# Recognition of a Thermicanus WYL domain by an antibody Fv

The target, a WYL domain-containing protein from Thermicanus (possibly a single domain of it): MRVLLRKALSQQRPIEVIYLDEKGLLTQRVIQVYHFDETHLFGYCFLRREPRTFRLDRILAMTETGKKRSKKIPV

The starting Fv, with heavy-chain and light-chain variable domains: VH: EVQLQQSGAELVRPGASVKLSCTASGFTLTYIAMHWVKQRPEQGLEWIGRIYPGFEIIRYAPKFQDKATITADTSSNTAYLQLSSLTSEDTAVYYCTRDDDDSDDQLAYWGQGTTLTVSS VL: DIQMTQTTSSLSASLGDRVTISCRASQDIDDELNWYQQKPDGTVKLLIYYANRLQSGVPSRFSGSGSGTDYSLTISNLEQEDIATYFCQQAWTDPWTFGGGTKLEIK

Folding the sequences together gives this model.
């Protein structure tokens, strides 16, 4: 997980995740990674169209997208 | 247990500034969007804005952009609302409220409210 | 800005009744509609999110419905504790906006 996150961040490439939210729902998210720490991922969520934080322990699957993108997080 | 504890009631003079606080427990402010909402007597609720502390991003309703300053201190797990150039129109109850963690946009947890009275 | 309209400002009903509170948005908000309860003491609580989803810990006698611009909150089997003001709120676009509220009283 950390290796893929560092790679995605350095390449400015979105990742695709399967995420288990606080309410117990599974969703597929495309995320432009901004930063991550030991417990959370900070990124722009294309599903919600806003900055969101994701718990790393709730990411059930992670892959690189098939497309390299150079998108900035909207302010 | 998620709780938002707001600072006590304020009585201030017109033209002054005030800084209201909202201390979070049961979660870490760094990872959560925090919102402020105004309610004047016999009026509805007005969204002031929100802060994303971990991104250092702040969004304001246009009406409050020159009135309000939203900040956060992650080391004390506290969000702040500063109101400047106070007038009688600023007399209201102010709520801090938390967006839900990682689901849909809704204000799931509310502080108890802080009453601000602007009086000469 | 999206205007949220609750045309009924106050409503009286009896214990056990079923009431419906309406909310209209000035444009399509794609079900990004929340309902809040404010008790007389000022306590605010989320009831319904995303138009029809029940928040955890909220009694099932509360339900939400609607789509597009027209939304409703239904309270079945009214209880004394349901004395409150009910607000709708859109989260589709900034600034987030609230309806004017509907005050519910028990006869």
């Amino acid at each position: 997980m950390r290796v893929l996150l560092r790679k995605a961040l350095s390449q400015q490439r979105p990742i695709e995740v399967i995420y288990l939210d606080e309410k117990g729902l599974l969703t597929q998210r495309v995320i432009q990674v901004y930063h991550f720490d030991e417990t959370h991922l900070f990124g722009y969520c294309f599903l919600r169209r806003e900055p969101r934080t994701f718990r790393l322990d709730r990411i059930l699957a992670m892959t690189e997208t098939g497309k390299k993108r150079s998108k900035k997080i909207p302010v | 247990e998620v709780q938002l504890q707001q600072s006590g009631a304020e009585l201030v003079r017109p033209g002054a500034s005030v800084k209201l606080s909202c201390t979070a427990s049961g979660f870490t402010l760094t990872y959560i969007a925090m919102h402020w909402v105004k309610q004047r007597p016999e009026q509805g609720l007005e969204w002031i804005g929100r802060i994303y502390p971990g991104f250092e991003i702040i969004r304001y309703a246009p009406k409050f952009q020159d009135k309000a300053t939203i900040t956060a201190d992650t080391s004390s797990n506290t969000a702040y609302l500063q109101l400047s150039s106070l007038t009688s129109e600023d007399t209201a109850v102010y709520y801090c409220t938390r967006d839900d963690d990682d689901s849909d946009d809704q204000l799931a947890y509310w502080g108890q409210g802080t009453t601000l009275t602007v009086s000469s | 800005d999206i205007q949220m309209t609750q045309t009924t400002s106050s409503l009286s009903a009896s214990l056990g009744d079923r009431v419906t509170i309406s909310c209209r948005a000035s444009q399509d908000i794609d079900d990004e509609l929340n309902w809040y309860q404010q008790k007389p003491d000022g306590t605010v609580k989320l009831l319904i999110y995303y138009a029809n989803r029940l928040q955890s810990g909220v009694p099932s006698r509360f339900s939400g419905s609607g789509s597009g611009t027209d939304y409703s909150l239904t309270i079945s089997n009214l209880e004394q504790e349901d004395i409150a003001t009910y607000f709708c709120q859109q989260a589709w676009t900034d600034p987030w906006t609230f309806g004017g509220g509907t005050k519910l009283e028990i006869k």

The site lay mainly on the target's strands. One part, around Tyr34, Phe42 and Pro51, offered ring surfaces to the first two heavy-chain complementarity-determining regions, CDR-H1 and CDR-H2. Another, including Glu22, Arg48, Arg52 and Arg58, presented mixed charges to the aspartate-rich CDR-H3. Residues are numbered sequentially along each chain, without an antibody numbering scheme.

Binding was never measured; all structures and effects described here came from structure prediction. Each mutant was compared with the working design, the best found up to that point, and its replacements were carried forward only if it did better.

## CDR-H1, CDR-H2 and the surface around Phe42

Replacing heavy-chain Tyr31 with Trp and heavy-chain Arg59 with Leu was predicted to weaken binding. Tyr31 had rested against the target's His40, Phe42 and Thr53, with a hydrogen bond to Asp37 and a backbone hydrogen bond to Thr53; Arg59 had no steady partner. The mutant could not be placed reliably. A larger indole without the phenolic hydroxyl may have fitted poorly, although the Leu could also have contributed.

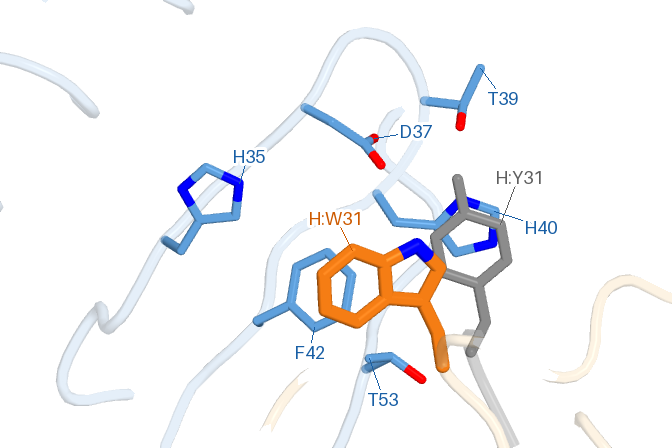
Heavy-chain Tyr31 to Trp, laid onto the earlier pose, with the old side chain gray, the new one orange, and target residues including Asp37, His40 and Phe42 blue. The close-ups each come from a single predicted structure, whose polar contacts are dashed; some don't hold up in repeat predictions, and the text doesn't count them.

Heavy-chain Phe55 to Ile, together with heavy-chain Ile57 to Val, was expected to reduce affinity. Phe55 had covered the target's Tyr34, Phe42, Gly43 and Pro51 through Thr53, while Ile57 touched Pro51. No dependable pose emerged. Both new side chains were hydrophobic, but they were shorter and branched near the backbone, which perhaps limited their reach.

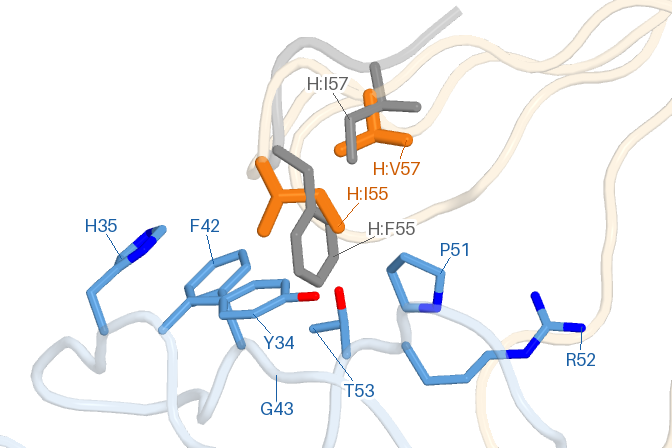
Heavy-chain Phe55 to Ile and Ile57 to Val beside the target's Tyr34, Phe42 and Pro51.

A large predicted loss followed heavy-chain Tyr31 to Phe combined with light-chain Glu32 to Lys. Phe lacked the hydroxyl for bonding to the target's Asp37, and Lys put a positive charge where Glu32 had formed a salt bridge with the target's Arg48. Either could explain why the docking became uncertain.

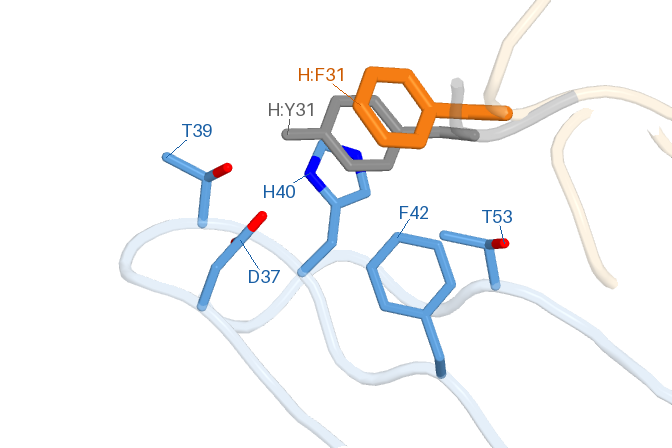
Heavy-chain Tyr31 to Phe near the target's Asp37, His40 and Phe42.

Pairing heavy-chain Tyr31 to Phe with heavy-chain Asp100 to Ser was also expected to hurt greatly. Asp100 had sat between attraction to the target's Lys23 and repulsion from its Glu22, and a neutral Ser would give up both. The binding mode was again unresolved, and suspicion fell on the hydroxyl missing from both Phe31 mutants.

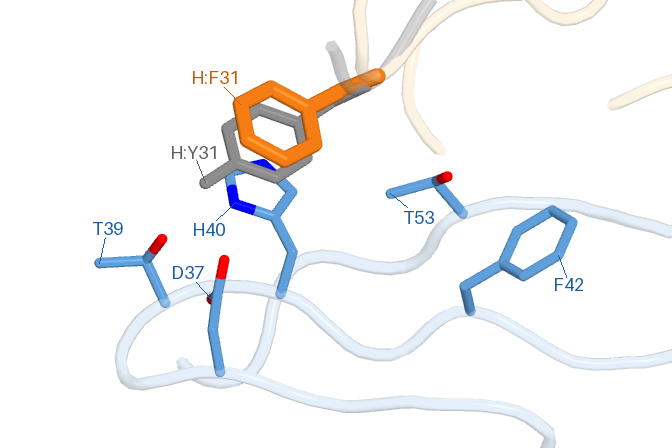
Heavy-chain Tyr31 to Phe facing the target's Asp37, Phe42 and Thr53.

The mutant with heavy-chain Tyr31 to Ala and Phe55 to Lys was predicted to destabilize the complex severely. It removed both rings that had lain against the target's Phe42, and no convincing arrangement remained. Ala probably left a gap, while Lys brought a charge to a largely nonpolar patch beside the target's Arg52.

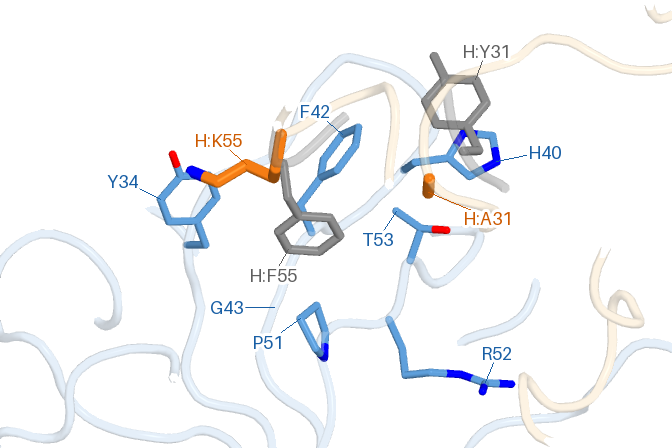
Heavy-chain Tyr31 to Ala and Phe55 to Lys, laid onto the earlier pose, with the target's Tyr34, His40, Phe42 and Arg52.

## CDR-H2 along Glu50 and Pro51

Heavy-chain Tyr52 to Phe with Phe55 to Gly was expected to reduce affinity sharply. Tyr52 had hydrogen-bonded to the target's Glu50 and leaned on Pro51. Losing its hydroxyl and the whole side chain at position 55 plausibly stripped the loop of both polar and nonpolar support, and the model found no firm placement.

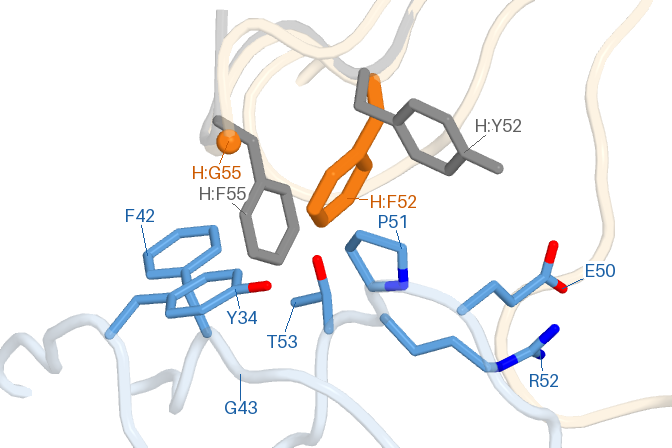
Heavy-chain Tyr52 to Phe and Phe55 to Gly near the target's Phe42, Glu50 and Pro51.

When heavy-chain Tyr52 to Phe was joined by heavy-chain Gly54 to Arg, the predicted loss was again large. Gly54 had only grazed the target's Phe42. Arg may have crowded that spot or strained a turn suited to glycine, adding to the loss of the hydroxyl that had reached Glu50. The mutant's orientation was left in doubt.

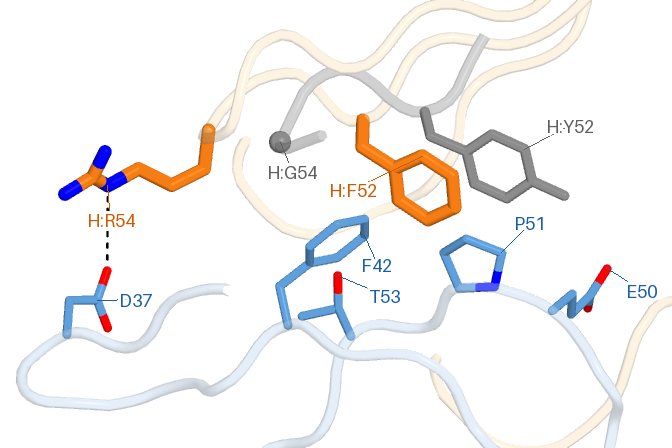
Heavy-chain Tyr52 to Phe and Gly54 to Arg with the target's Asp37, Phe42, Glu50 and Pro51.

Heavy-chain Gly54 to Ile and light-chain Arg53 to Ile together were predicted to weaken binding greatly. The original residues had merely brushed the target's Phe42 and Leu25, respectively, so lost contacts hardly explained the absence of a reliable pose. Poor tolerance of bulk at position 54 would fit both this mutant and the one with Arg there.

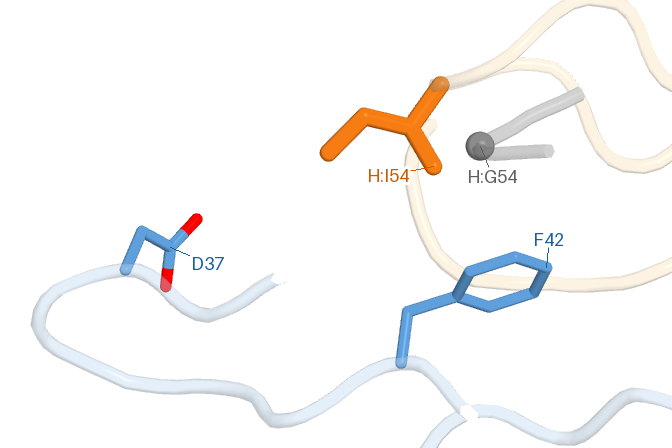
Heavy-chain Gly54 to Ile beside the target's Asp37 and Phe42.

Heavy-chain Phe55 to Met and light-chain Arg53 to Lys together were predicted to strengthen binding greatly, and this mutant became the working design. Met55 kept contact with the target's Tyr34, Phe42, Pro51 and Arg52 but let go of Gly43 and Thr53; Lys53 had no steady partner. Nearby, the heavy-chain Gly54 backbone gained a hydrogen bond to the target's His35, heavy-chain Ile57 reached Tyr34, and heavy-chain Arg59 bonded to the backbone of Val75. Heavy-chain Asp104 lost its salt bridge with the target's Arg48.

Met is long, flexible and uncharged, a combination that Phe, Ile, Lys and Gly each lack, and it may have let the loop settle more closely. Its effect was not separated from that of Lys53, however.

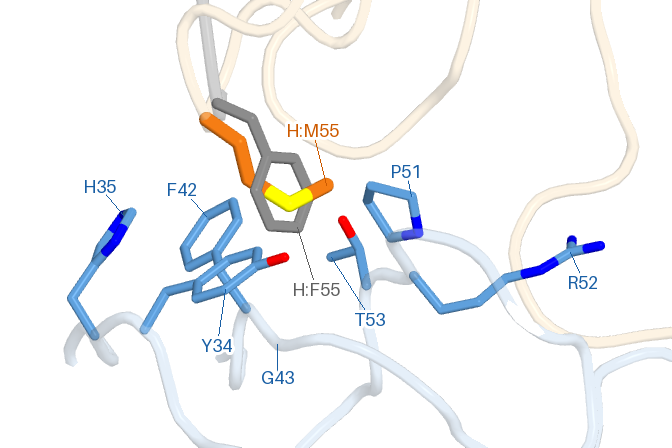
Heavy-chain Phe55 to Met among the target's Tyr34, His35, Phe42, Pro51 and Arg52.

## Polar contacts from Asp37 to Arg58

Changing heavy-chain Thr30 to Phe and Tyr31 to Asp gave a large predicted loss. Thr30 had touched the target's Phe42, where a ring might have been too bulky. Asp replaced an aromatic hydrogen-bond donor with a short carboxylate likely to repel the target's Asp37. No trustworthy model of the complex resulted.

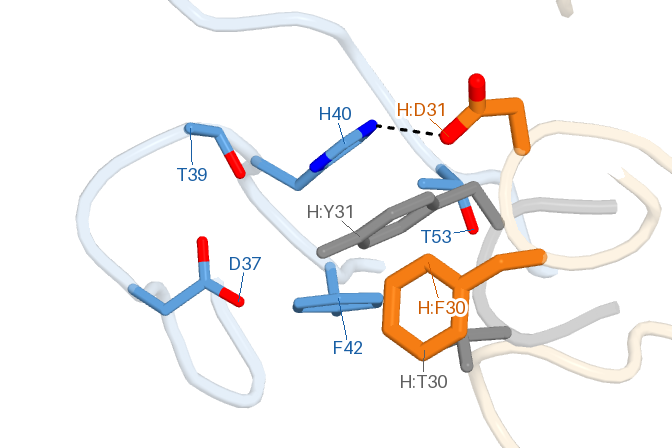
Heavy-chain Thr30 to Phe and Tyr31 to Asp near the target's Asp37, His40 and Phe42.

Heavy-chain Arg50 to Phe plus Asp99 to Tyr was expected to hurt substantially. In the working design, Arg50 formed a salt bridge with the target's Glu50, while Asp99 sat close to that same negative charge. Any relief from repulsion was apparently outweighed by the missing bridge or the bulk of the new rings, and the Fv took no well-defined position.

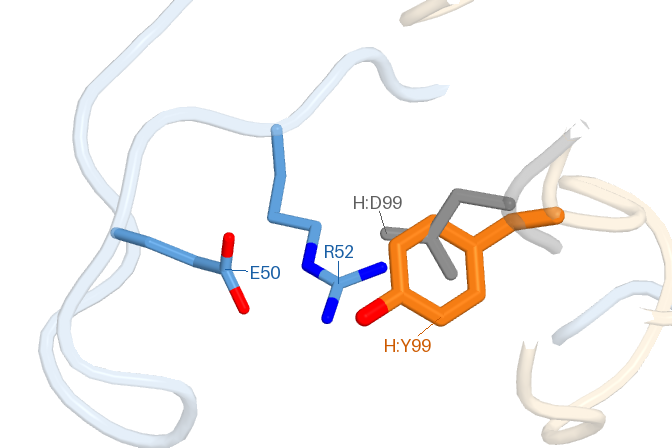
Heavy-chain Asp99 to Tyr, laid onto the earlier pose, near the target's Glu50 and Arg52.

Heavy-chain Tyr31 to Asp with Tyr52 to Pro was predicted to destabilize the complex markedly. The tyrosines had combined ring packing with hydrogen bonds to the target's Asp37 and Glu50. Neither new residue could supply that pairing, and Pro may also have distorted CDR-H2. The pose could not be established.

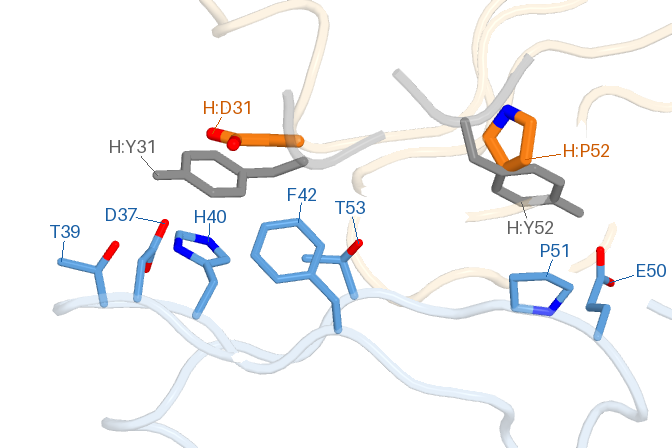
Heavy-chain Tyr31 to Asp and Tyr52 to Pro, laid onto the earlier pose, with the target's Asp37, Phe42, Glu50 and Pro51.

For heavy-chain Asp102 to Glu with light-chain Glu32 to Gly, the result was a predicted loss. Asp102 had hydrogen-bonded to the target's Tyr19, Glu22 and Arg29, the latter two through backbone contacts, while touching Asp21 and pairing with Arg58. The longer Glu kept the Arg58 salt bridge and added one to Arg55, but lost those hydrogen bonds and stayed near the charge of Glu22. Gly32 gave up the bridge to the target's Arg48. Heavy-chain Asp100 and Ser103 also lost contacts with the target's Arg52 and Lys23, respectively. The new ion pair apparently could not make up for the disrupted network.

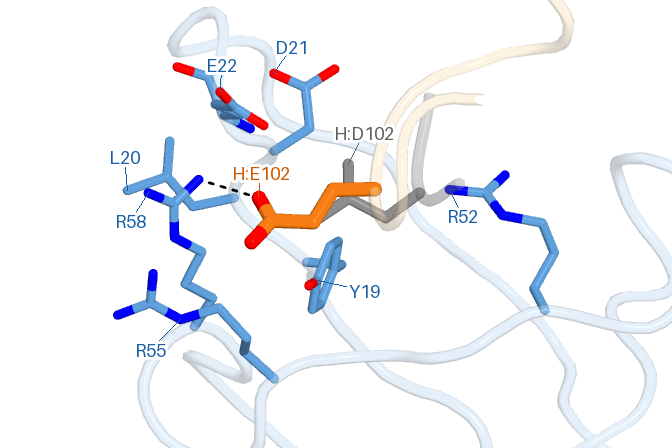
Heavy-chain Asp102 to Glu among the target's Tyr19, Asp21, Glu22, Arg55 and Arg58.

Combining heavy-chain Tyr31 to Phe with light-chain Trp92 to Arg was expected to reduce affinity greatly. Phe31 retained the packing on the target's His40, Phe42 and Thr53 but lost the hydrogen bond to Asp37. Trp92 had lain against the target's Arg49 and bonded to it through the backbone; Arg92 kept the packing, lost the bond and introduced a like charge. Light-chain Glu32 gained a salt bridge to Arg49, but heavy-chain Gly54, Asp100 and Asp102 lost contacts with the target's His35, Arg52 and Asp21, respectively. The hydroxyl again seemed important, although repulsion could have shared the blame.

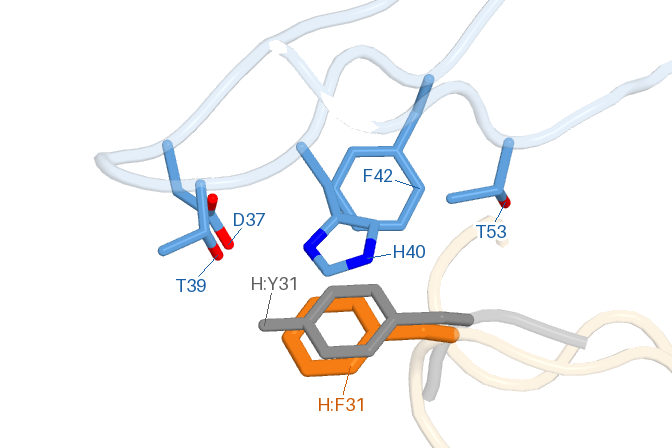
Heavy-chain Tyr31 to Phe with the target's Asp37, His40, Phe42 and Thr53.

Heavy-chain Tyr52 to Val and Asp99 to Asn were together predicted to weaken binding considerably. Asn removed a negative charge near the target's Glu50, which in principle should have been favorable. Val, however, could neither bond to Glu50 nor cover Pro51 as a ring had, perhaps explaining why no clear binding mode appeared.

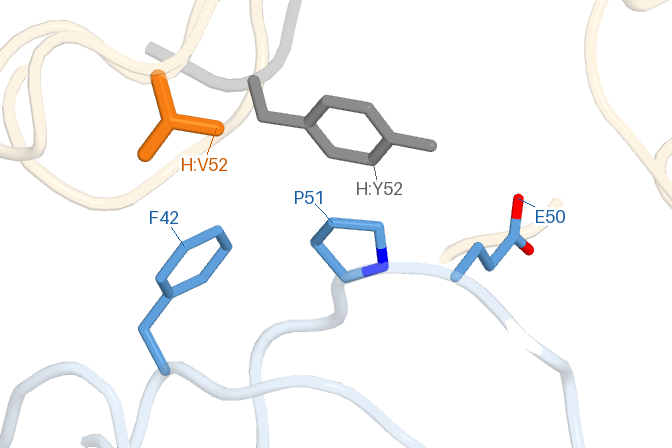
Heavy-chain Tyr52 to Val near the target's Phe42, Glu50 and Pro51.

A large predicted loss also accompanied heavy-chain Tyr52 to Thr with Arg59 to Asp. Thr carried a hydroxyl, but probably too near the backbone to reach the target's Glu50. Asp could not donate the hydrogen bond that Arg59 had made to the backbone of the target's Val75. The placement of the Fv was unreliable.

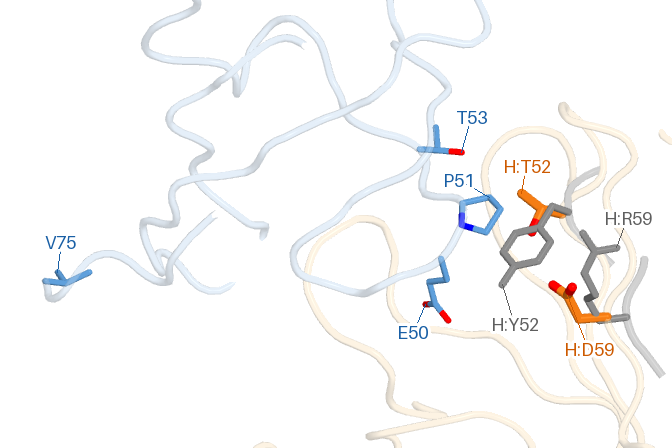
Heavy-chain Tyr52 to Thr and Arg59 to Asp with the target's Glu50, Pro51 and Val75.

## The contact loops and their neighbors

Heavy-chain Ile32 to Phe with light-chain Tyr50 to Val was expected to enhance affinity, and both replacements entered the working design. Neither position touched the target steadily before or after, and heavy-chain Ser103 lost its packing on the target's Lys23. The contacts therefore did not explain the gain, which may have arisen indirectly through loop shape.

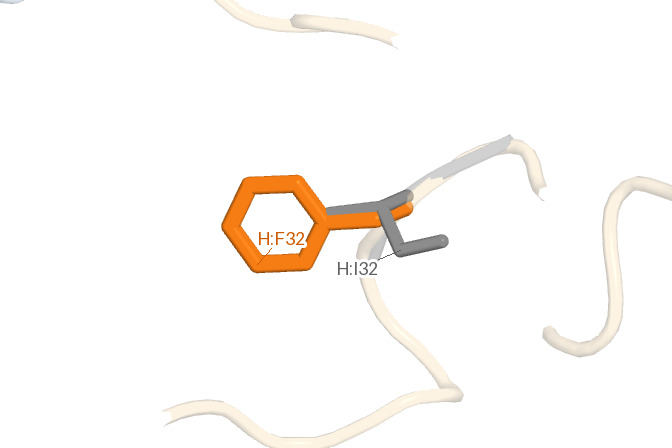
Heavy-chain Ile32 to Phe, with no target residue close enough to be drawn.

Heavy-chain Tyr31 to Leu and Ile57 to Asp were predicted to destabilize the complex strongly. Leu offered neither a flat ring for the target's Phe42 nor a donor for Asp37. Asp put a charge where Ile57 had nestled against the target's Tyr34, Pro51 and Val75, probably at a cost in desolvation. The mutant had no credible docked pose.

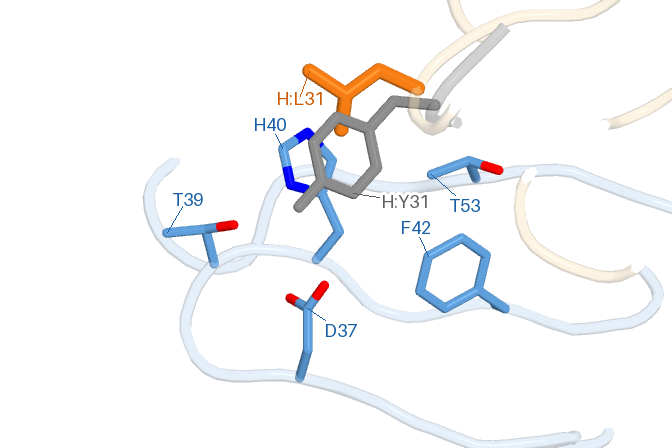
Heavy-chain Tyr31 to Leu, laid onto the earlier pose, near the target's Asp37, His40 and Phe42.

## The interface as a whole

The best design carried heavy-chain Ile32 to Phe and Phe55 to Met with light-chain Tyr50 to Val and Arg53 to Lys. Its interface was modelled with confidence, and it was predicted to bind far more strongly than the starting Fv.

Its sequence: VH: EVQLQQSGAELVRPGASVKLSCTASGFTLTYFAMHWVKQRPEQGLEWIGRIYPGMEIIRYAPKFQDKATITADTSSNTAYLQLSSLTSEDTAVYYCTRDDDDSDDQLAYWGQGTTLTVSS VL: DIQMTQTTSSLSASLGDRVTISCRASQDIDDELNWYQQKPDGTVKLLIYVANKLQSGVPSRFSGSGSGTDYSLTISNLEQEDIATYFCQQAWTDPWTFGGGTKLEIK

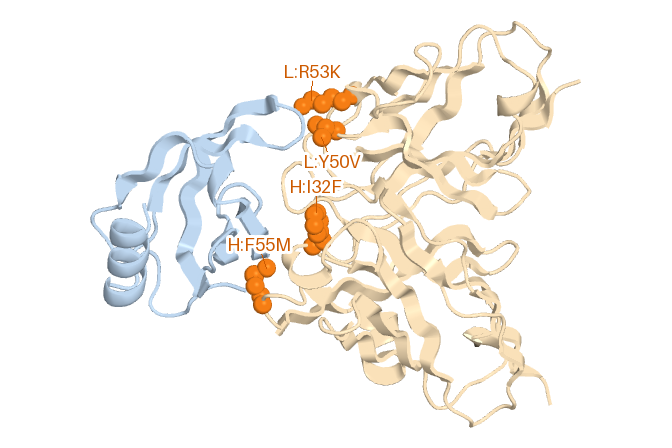
The whole final complex, with the target pale blue, the Fv pale orange and side chains that differ from the start as orange spheres.

Because replacements came in pairs, preferences at single positions remained inferences. The predictions favored tyrosines at heavy-chain 31 and 52, each laying a ring on the target and offering a hydroxyl to an acid, Asp37 or Glu50. Every mutant that altered either was expected to hurt. Over the target's Tyr34, Phe42 and Pro51, they favored a flexible, uncharged Met at heavy-chain 55, flanked by Gly54 and a hydrophobic Ile57, with Arg59 reaching the Val75 backbone.

On the charged side, the predictions favored a short carboxylate at heavy-chain 102 for the target's Tyr19 and Arg58, an acid at light-chain 32 for Arg48, and Trp at light-chain 92 against Arg49. Heavy-chain Asp105, never varied, also paired with the target's Arg48 and Arg52. The features they disfavored were bulk at heavy-chain 54, charge at heavy-chain 55 or 57, an acid facing the target's Asp37, and positive charge facing its Arg48 or Arg49.